Mutational variants of a minibinder against a bacterial PIN domain-containing protein

The target was a PIN domain-containing protein from bacteria.

Target sequence: MRALIDTCIIVDALQSRQPFCAEAQEIFLATANKRFSGFITAKSATDIYYLTHRYTHNDKDTRTILNTLFGLFDLLDTAGMDCRRAISSDISDFEDAVMVESALRCDMDCIVTRNLKDYTKSSVPVYAPSDFLNMLNLGEE

Starting binder sequence: GEKQLIKDLKELIKAEEELLKETKEKAETLTVKEVMEFLDQLIANMRIRYELRRKISKKNKEGKKLNRKLDSLQKKIFKALMDAFNIAIAN

Backbone model:
């Protein structure tokens, strides 16, 4: 299974954001254990840098954290075509629309995010963290 | 054979127990770089676990028991590392 992981889940896990961090950390463990193939987009990587740097106030520490993330998740290119296709998307938030277009272009099986409401019009299946973990657990039994 | 694979899995558990102990002992003093180095070690151990798990029969009872123990240990280590990360940031 190839799953595109939204920025919010990465930040939840790393910054231990309650009540979300336990499930987000389980997603990190699941991809590290090869229970699924976890991906983040290049655009998401820049967002993660920005949000993490605001937390660390240190460029070197932030790059060290990102380097570890790049060992854990595979990077997808964010292509100019994703942005062009997002212009006509029914998804209201442009950044979310771009992520869905990247997911389609790269043949992702799903997107994992806490913000299901933002993706009601997504053509790619979208799961909340708990539903995604339940799905992984059933597939292993 | 599978006897050696089970032995390797037991050695991995010992390594993970030591990592958990060290992470908790140093939680208030680890730098961000050091936390990430420990996390890199956890990830490396998870990849060793994956290769062992692939080669051990799913019906091997000891293998199943040891993998459940590793599930618990790896969750504890990851949580402890994220706690240490947030302490390091606050300092």
């Amino acid at each position: 299974m190839r799953a595109l992981i939204d920025t919010c889940i990465i930040v939840d896990a790393l910054q231990s954001r309650q009540p979300f961090c336990a499930e987000a950390q389980e997603i990190f463990l699941a991809t590290a254990n090869k229970r699924f193939s976890g991906f983040i987009t290049a655009k998401s990587a820049t967002d993660i840098y920005y949000l993490t740097h605001r937390y660390t106030h240190n460029d070197k520490d932030t790059r060290t954290i990102l380097n570890t993330l790049f060992g854990l998740f595979d990077l997808l290119d964010t292509a100019g075509m994703d942005c062009r296709r997002a212009i006509s998307s029914d998804i209201s938030d442009f950044e979310d629309a771009v992520m869905v277009e990247s997911a389609l272009r790269c043949d992702m099986d799903c997107i994992v995010t806490r913000n299901l409401k933002d993706y009601t019009k997504s053509s790619v299946p979208v799961y909340a963290p708990s539903d995604f973990l339940n799905m992984l657990n059933l597939g292993e039994e | 054979g599978e006897k050696q694979l089970i032995k390797d899995l037991k050695e991995l558990i010992k390594a993970e127990e030591e990592l958990l102990k060290e992470t908790k002992e140093k939680a208030e003093t680890l730098t961000v770089k050091e936390v990430m180095e420990f996390l890199d070690q956890l990830i490396a151990n998870m990849r060793i676990r994956y290769e062992l798990r692939r080669k051990i029969s799913k019906k091997n009872k000891e293998g199943k028991k040891l993998n459940r123990k590793l599930d618990s240990l790896q969750k504890k280590i990851f949580k402890a590392l994220m706690d240490a990360f947030n302490i390091a940031i606050a300092n």

Every structure and every effect on binding described here came from calculation, and none was measured in an experiment.

1. The first variant changed binder Phe85 to Asp and Ile89 to Arg, and its predicted binding was much weaker than that of the starting design. Both residues lay on the binder's third helix, where Phe85 had rested against target Leu14, Tyr55 and Ile65, and Ile89 against target Tyr55 and Thr56. The variant could not be placed reliably on the target. Burying charged groups against a largely nonpolar surface strips them of water with little in return, a likely cause here, although the two mutations could not be judged separately. The starting design remained the template, the best design so far and the basis for the next variant.

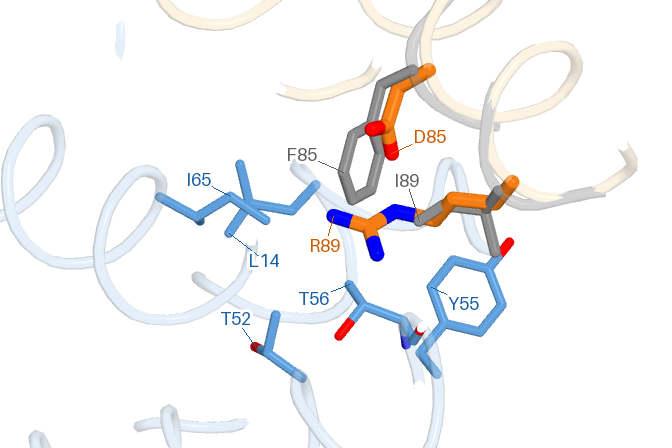
Binder Phe85 to Asp and Ile89 to Arg, laid onto the starting pose near target Leu14, Tyr55, Thr56 and Ile65, with old side chains gray, new ones orange and target residues blue. The close-ups each come from a single predicted structure, whose polar contacts are dashed; the text counts only contacts that most of the models share.

2. Mutating binder Lys75 to Arg, on the third helix, made predicted binding stronger. The lysine had lain against target Glu26 and Leu29. Arginine kept those contacts and added a salt bridge to Glu26. Both side chains are positive, so the gain probably came from geometry: arginine reaches farther, and its flat guanidinium group pairs well with a carboxylate. This variant became the template.

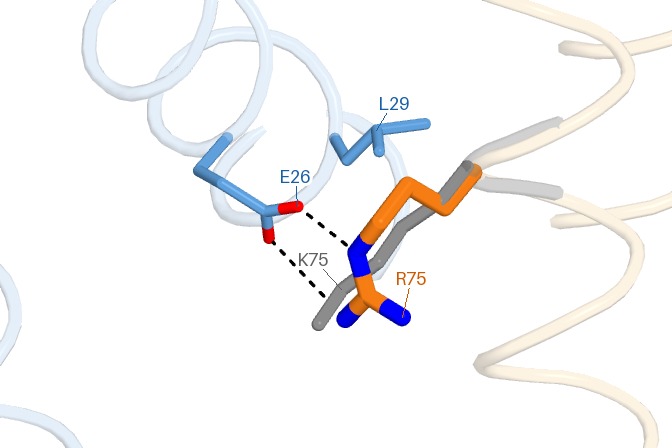
Binder Lys75 to Arg, with target Glu26 and Leu29.

3. Binder Tyr50 to Arg, combined with Phe78 to Asn, was heavily disfavored by the calculation. Tyr50, on the second helix, had leaned on target Lys34, while Phe78, on the third, had covered target Gln25, Phe28 and Leu29. No dependable complex emerged, leaving only the old contacts to reason from. Arginine may have been repelled by Lys34, and asparagine would have offered a small polar group to a mostly hydrophobic patch. Either could have been responsible, and neither was kept.

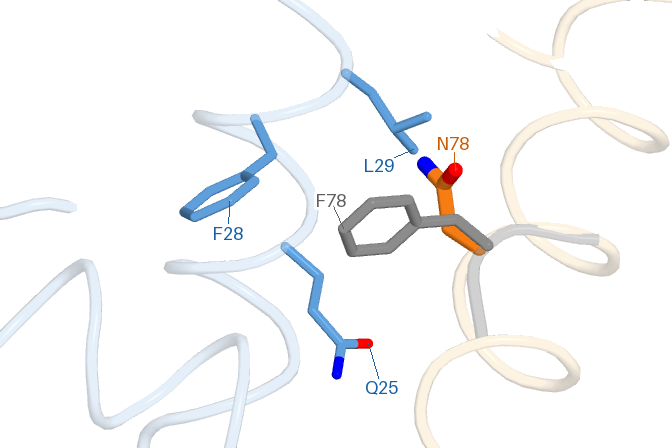
Binder Phe78 to Asn, laid onto the template's pose beside target Gln25, Phe28 and Leu29.

4. With binder Val32 changed to Leu and Arg75 to Asn, predicted binding was far weaker. Val32, near the start of the second helix, had fitted against target Asp61 and Ile65, and Arg75 had supplied the salt bridge to target Glu26. The variant's position on the target was uncertain. Asparagine is short and neutral and cannot form that salt bridge, while leucine may have fitted poorly where valine had been. The share of each mutation was unknown, and the template stayed as it was.

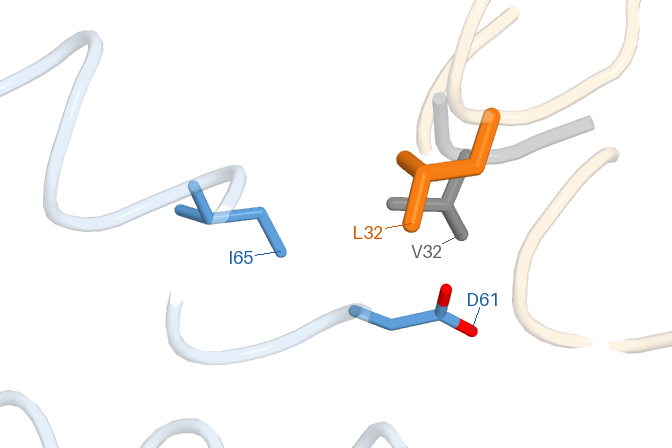
Binder Val32 to Leu, with target Asp61 and Ile65.

5. Binder Asn45 to Tyr left predicted binding essentially unchanged. Neither side chain at this second-helix position made a lasting contact with the target, so the added ring apparently had nothing to act on. Elsewhere, binder Gln74 gained a hydrogen bond to target Asn33, without evident benefit. The mutation was not carried forward.

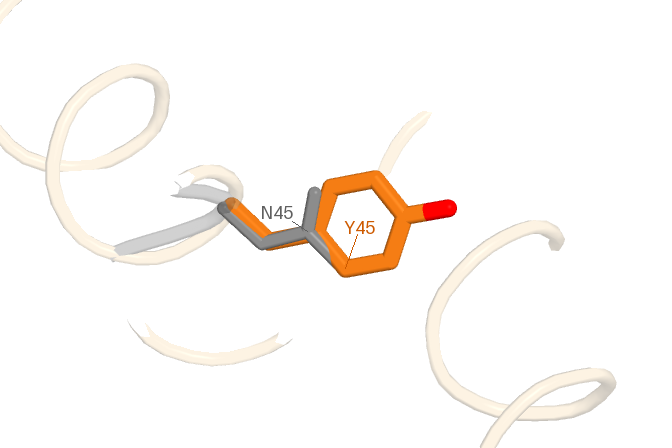
Binder Asn45 to Tyr, with no target residue near enough to be drawn.

6. The calculation was indifferent to the change of binder Arg49 to His, also on the second helix. Arginine had only grazed target Asn33, and histidine made no persistent contact at all. Losing so marginal an interaction seemed to cost little, which suggested that the position lay at the fringe of the interface. The template kept Arg49.

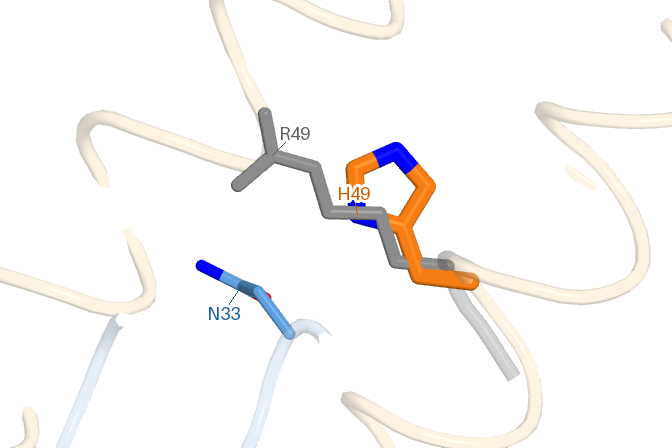
Binder Arg49 to His, with target Asn33.

7. Binder Phe78 to Asp, made alone, was expected to reduce affinity sharply. The ring that had covered target Gln25, Phe28 and Leu29 was gone, and the model no longer settled on a trustworthy binding mode. A carboxylate is poorly suited to burial beside phenylalanine and leucine, so this site probably required a nonpolar partner. The result also made it plausible that Asn78 had contributed to the loss in variant 3, although it did not clear Arg50. The mutation was dropped.

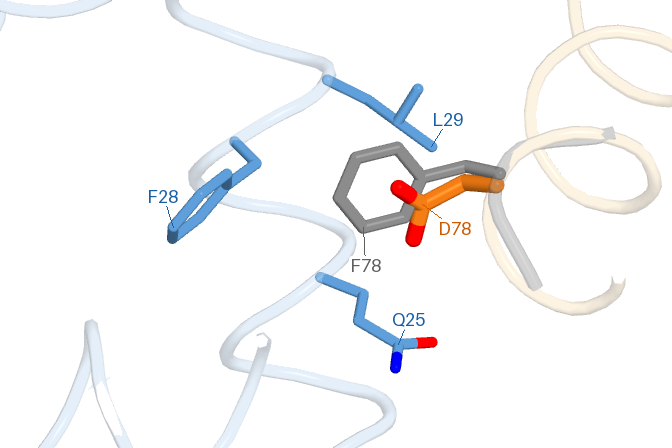
Binder Phe78 to Asp, laid onto the template's pose beside target Gln25, Phe28 and Leu29.

8. Changing binder Met82 to His, one turn farther along the third helix, gave much weaker predicted binding. Methionine had made only light contact with target Ala13, Ser16 and Gln25. Histidine pressed against Ser16 and Gln25 and formed hydrogen bonds to them and to the backbone of Ala13. These richer contacts did not explain the loss. One possibility was that the new bonds failed to repay the cost of removing water from a rigid polar ring, a reminder that added hydrogen bonds need not improve an interface. Met82 stayed.

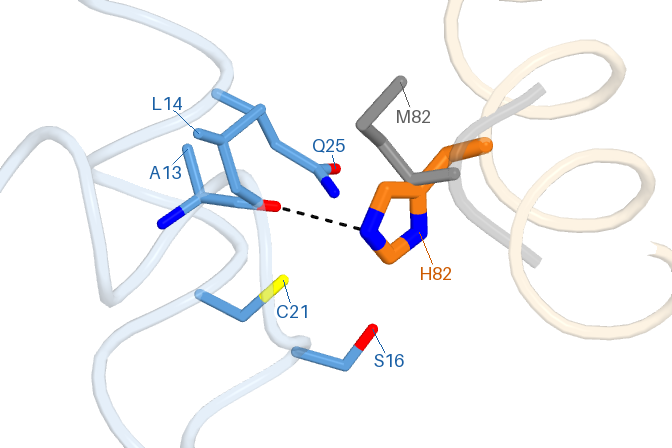
Binder Met82 to His, with target Ala13, Leu14, Ser16 and Gln25.

9. Binder Phe78 to Leu was favored by the calculation. Leucine stayed against target Gln25 and Leu29 but gave up the contact with Phe28. Nearby, binder Met82 settled onto target Ala13, and binder Asn86 gained a hydrogen bond to the backbone of target Leu14. Taken with the asparagine and aspartate variants, this suggested that position 78 needed hydrophobic character but not an aromatic ring, and that a smaller side chain let the helix seat better. The variant became the template, now carrying Arg75 and Leu78.

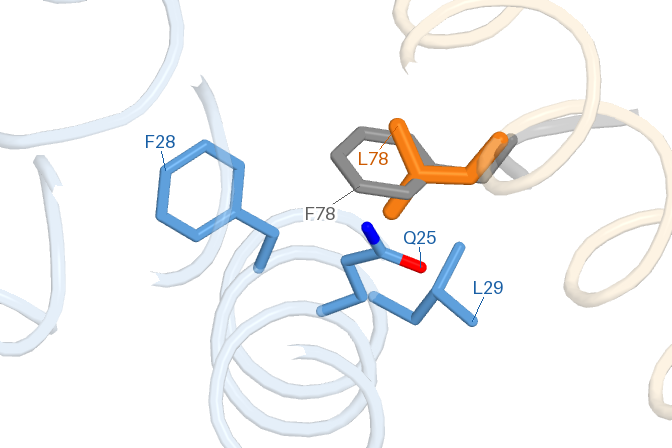
Binder Phe78 to Leu, with target Gln25, Phe28 and Leu29.

10. Two third-helix mutations, binder Asp83 to Tyr and Asn86 to Trp, were together expected to reduce affinity greatly. Asp83 had just brushed target Ser16, and tyrosine found no stable partner. Trp86 preserved the hydrogen bond to the backbone of target Leu14 and the packing against Gln15 and Tyr55, but lost asparagine's hydrogen bonds to Ser16 and Tyr55. Binder Met82 also left target Ala13, and binder Arg75 stopped packing against target Glu26 and came near the similarly charged target Arg35. The added bulk may have shifted the helix, though neither mutation was tested alone. Both were discarded.

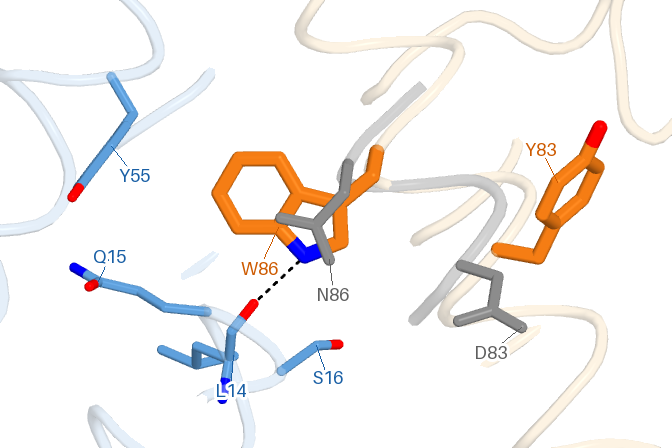
Binder Asp83 to Tyr and Asn86 to Trp, with target Leu14, Gln15, Ser16 and Tyr55.

11. Binder Met82 to Ile made no appreciable difference to predicted binding. In this template methionine lay against target Ala13 and Leu14. Isoleucine touched target Gln25 instead, and binder Asn86 lost its packing against target Gln15. The contrast with histidine suggested that staying aliphatic mattered more here than which neighbor was touched. The template retained methionine.

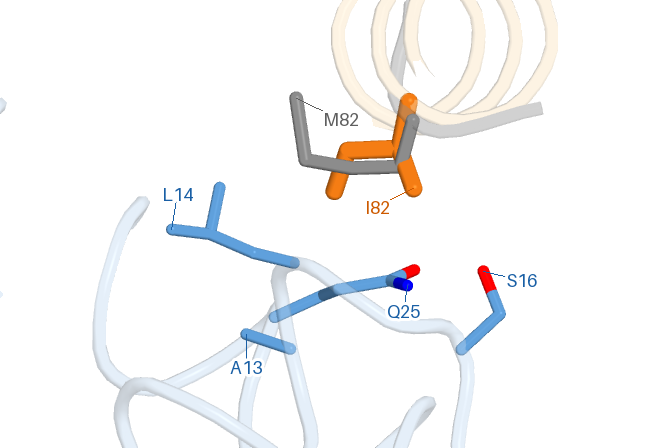
Binder Met82 to Ile, with target Ala13, Leu14, Ser16 and Gln25.

12. When binder Asn86 was changed to His, expected affinity stayed about level. Histidine maintained the hydrogen bonds to target Ser16 and Tyr55 and lay against those residues and Gln15. The bond to the backbone of target Leu14 disappeared, as did the packing of binder Met82 on target Ala13 and of binder Phe85 on target Leu14. Because Trp86 had shown the opposite pattern of hydrogen bonds, those to Ser16 and Tyr55 seemed the more valuable, although the second mutation in that variant clouded the comparison. Asn86 was kept.

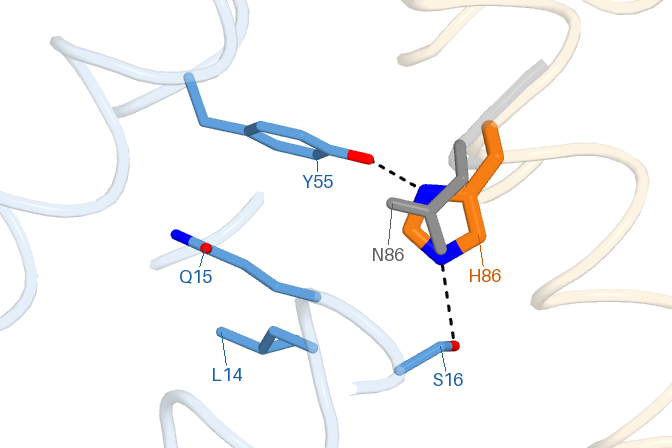
Binder Asn86 to His, with target Leu14, Gln15, Ser16 and Tyr55.

13. Binder Met82 to Gln was strongly disfavored by the calculation. Methionine had nestled against target Ala13 and Leu14, whereas the glutamine variant yielded no credible bound structure. The two side chains are similar in length and flexibility, so polarity was a likelier cause than size. That reading fitted the whole series at this position, in which isoleucine was tolerated and histidine and glutamine were not. The template was unchanged.

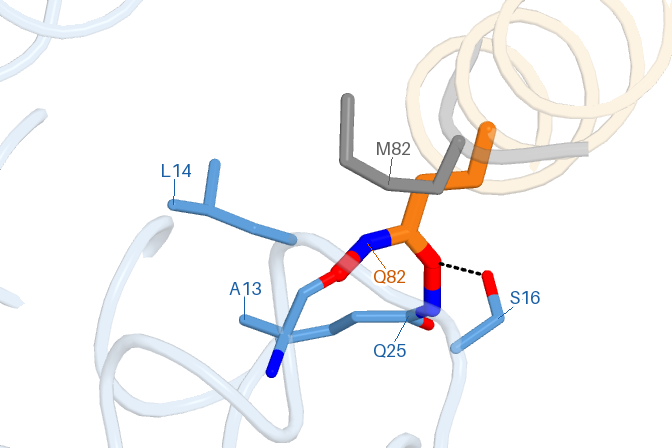
Binder Met82 to Gln, with target Ala13, Leu14, Ser16 and Gln25.

14. Binder Val32 to Ile was neither favored nor disfavored by the calculation. Isoleucine kept the contacts with target Asp61 and Ile65 and also reached Thr56. The site apparently had room for an extra carbon on a side chain branched like valine, but gained little from it. This hinted that the loss of Arg75 had mattered in variant 4, though leucine has a different shape and was never tried alone at position 32. Valine remained in the template.

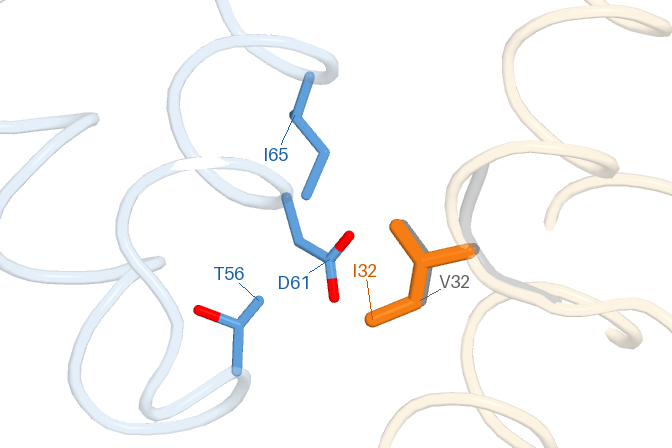
Binder Val32 to Ile, with target Thr56, Asp61 and Ile65.

15. Binder Met46 to Ala, on the second helix, together with Phe85 to Leu, on the third, was expected to enhance affinity. Alanine still met target Ala32 and Asn33 but no longer reached Leu29. Leu85 only skimmed target Leu14 and Ile65, and the contact with Tyr55 was lost. The gains appeared elsewhere: binder Arg53 formed a salt bridge with target Glu140, and binder Gln74 hydrogen-bonded to target Asn33 and lay against Leu29, which binder Arg75 no longer covered. Trimming two large side chains may have let the helices settle into a better fit, but neither mutation could be credited alone. Both entered the template.

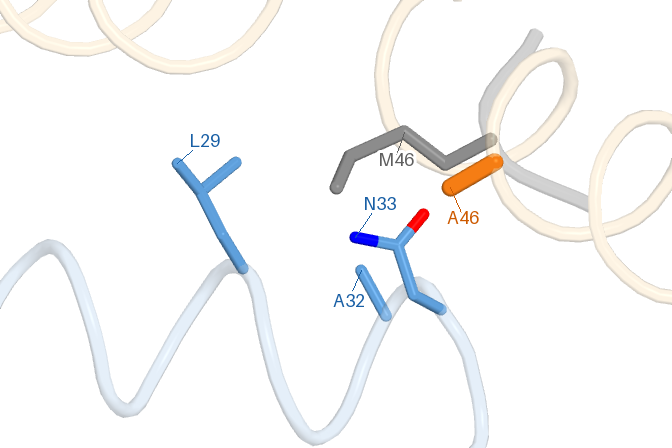
Binder Met46 to Ala, with target Leu29, Ala32 and Asn33.

16. Mutating binder Leu39 to Tyr, on the second helix, made predicted binding weaker. Tyrosine contacted target Thr68 as leucine had, but the neighboring binder Asp40 lost its own packing against that threonine. The larger, more polar ring may have crowded this part of the interface. Leu39 was retained.

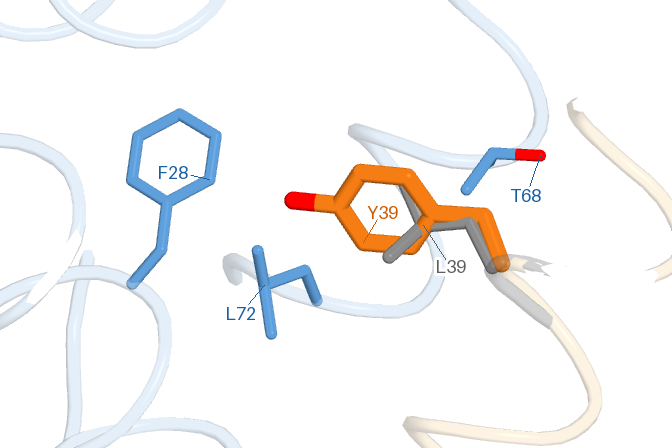
Binder Leu39 to Tyr, with target Phe28, Thr68 and Leu72.

The best design overall was variant 15, which carried Met46 to Ala, Lys75 to Arg, Phe78 to Leu and Phe85 to Leu. Its predicted binding was much stronger than that of the starting design, and its interface was modelled with confidence.

Final binder sequence: GEKQLIKDLKELIKAEEELLKETKEKAETLTVKEVMEFLDQLIANARIRYELRRKISKKNKEGKKLNRKLDSLQRKILKALMDALNIAIAN

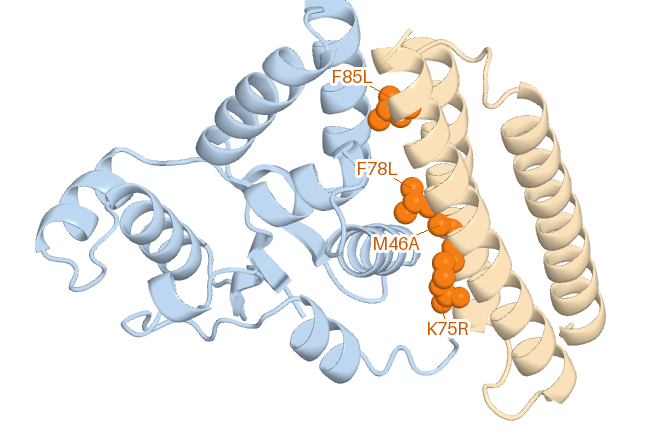
The whole final complex, with the target pale blue, the binder pale orange and the side chains that differ from the start shown as orange spheres.

Against this target, the predictions favored moderately sized hydrophobic side chains along the binder's third helix. Leucine was preferred at position 78, against target Gln25 and Leu29, and methionine or isoleucine at 82, near target Ala13, Leu14 and Gln25. Polar residues on either side had specific partners: arginine at 75 paired with target Glu26, and asparagine or histidine at 86 hydrogen-bonded to target Ser16 and Tyr55. Binder Ile89 continued the nonpolar face onto target Tyr55 and Thr56, and the smaller Ala46 and Leu85 were favored as a pair.

On the second helix, the predictions accepted valine or isoleucine at 32 and preferred leucine to tyrosine at 39. Binder Met36, Asp40, Ile43 and Arg47 also contacted the target stretch from Thr64 to Leu72 but were never varied, while the mutations at 45 and 49 made little difference. The clearest things to avoid were aspartate at 78 and polar side chains at 82. The calculation also disfavored charges at 85 and 89, large aromatics at 83 and 86, Arg50 with Asn78, and Leu32 with Asn75, although each of these was tested only as a pair.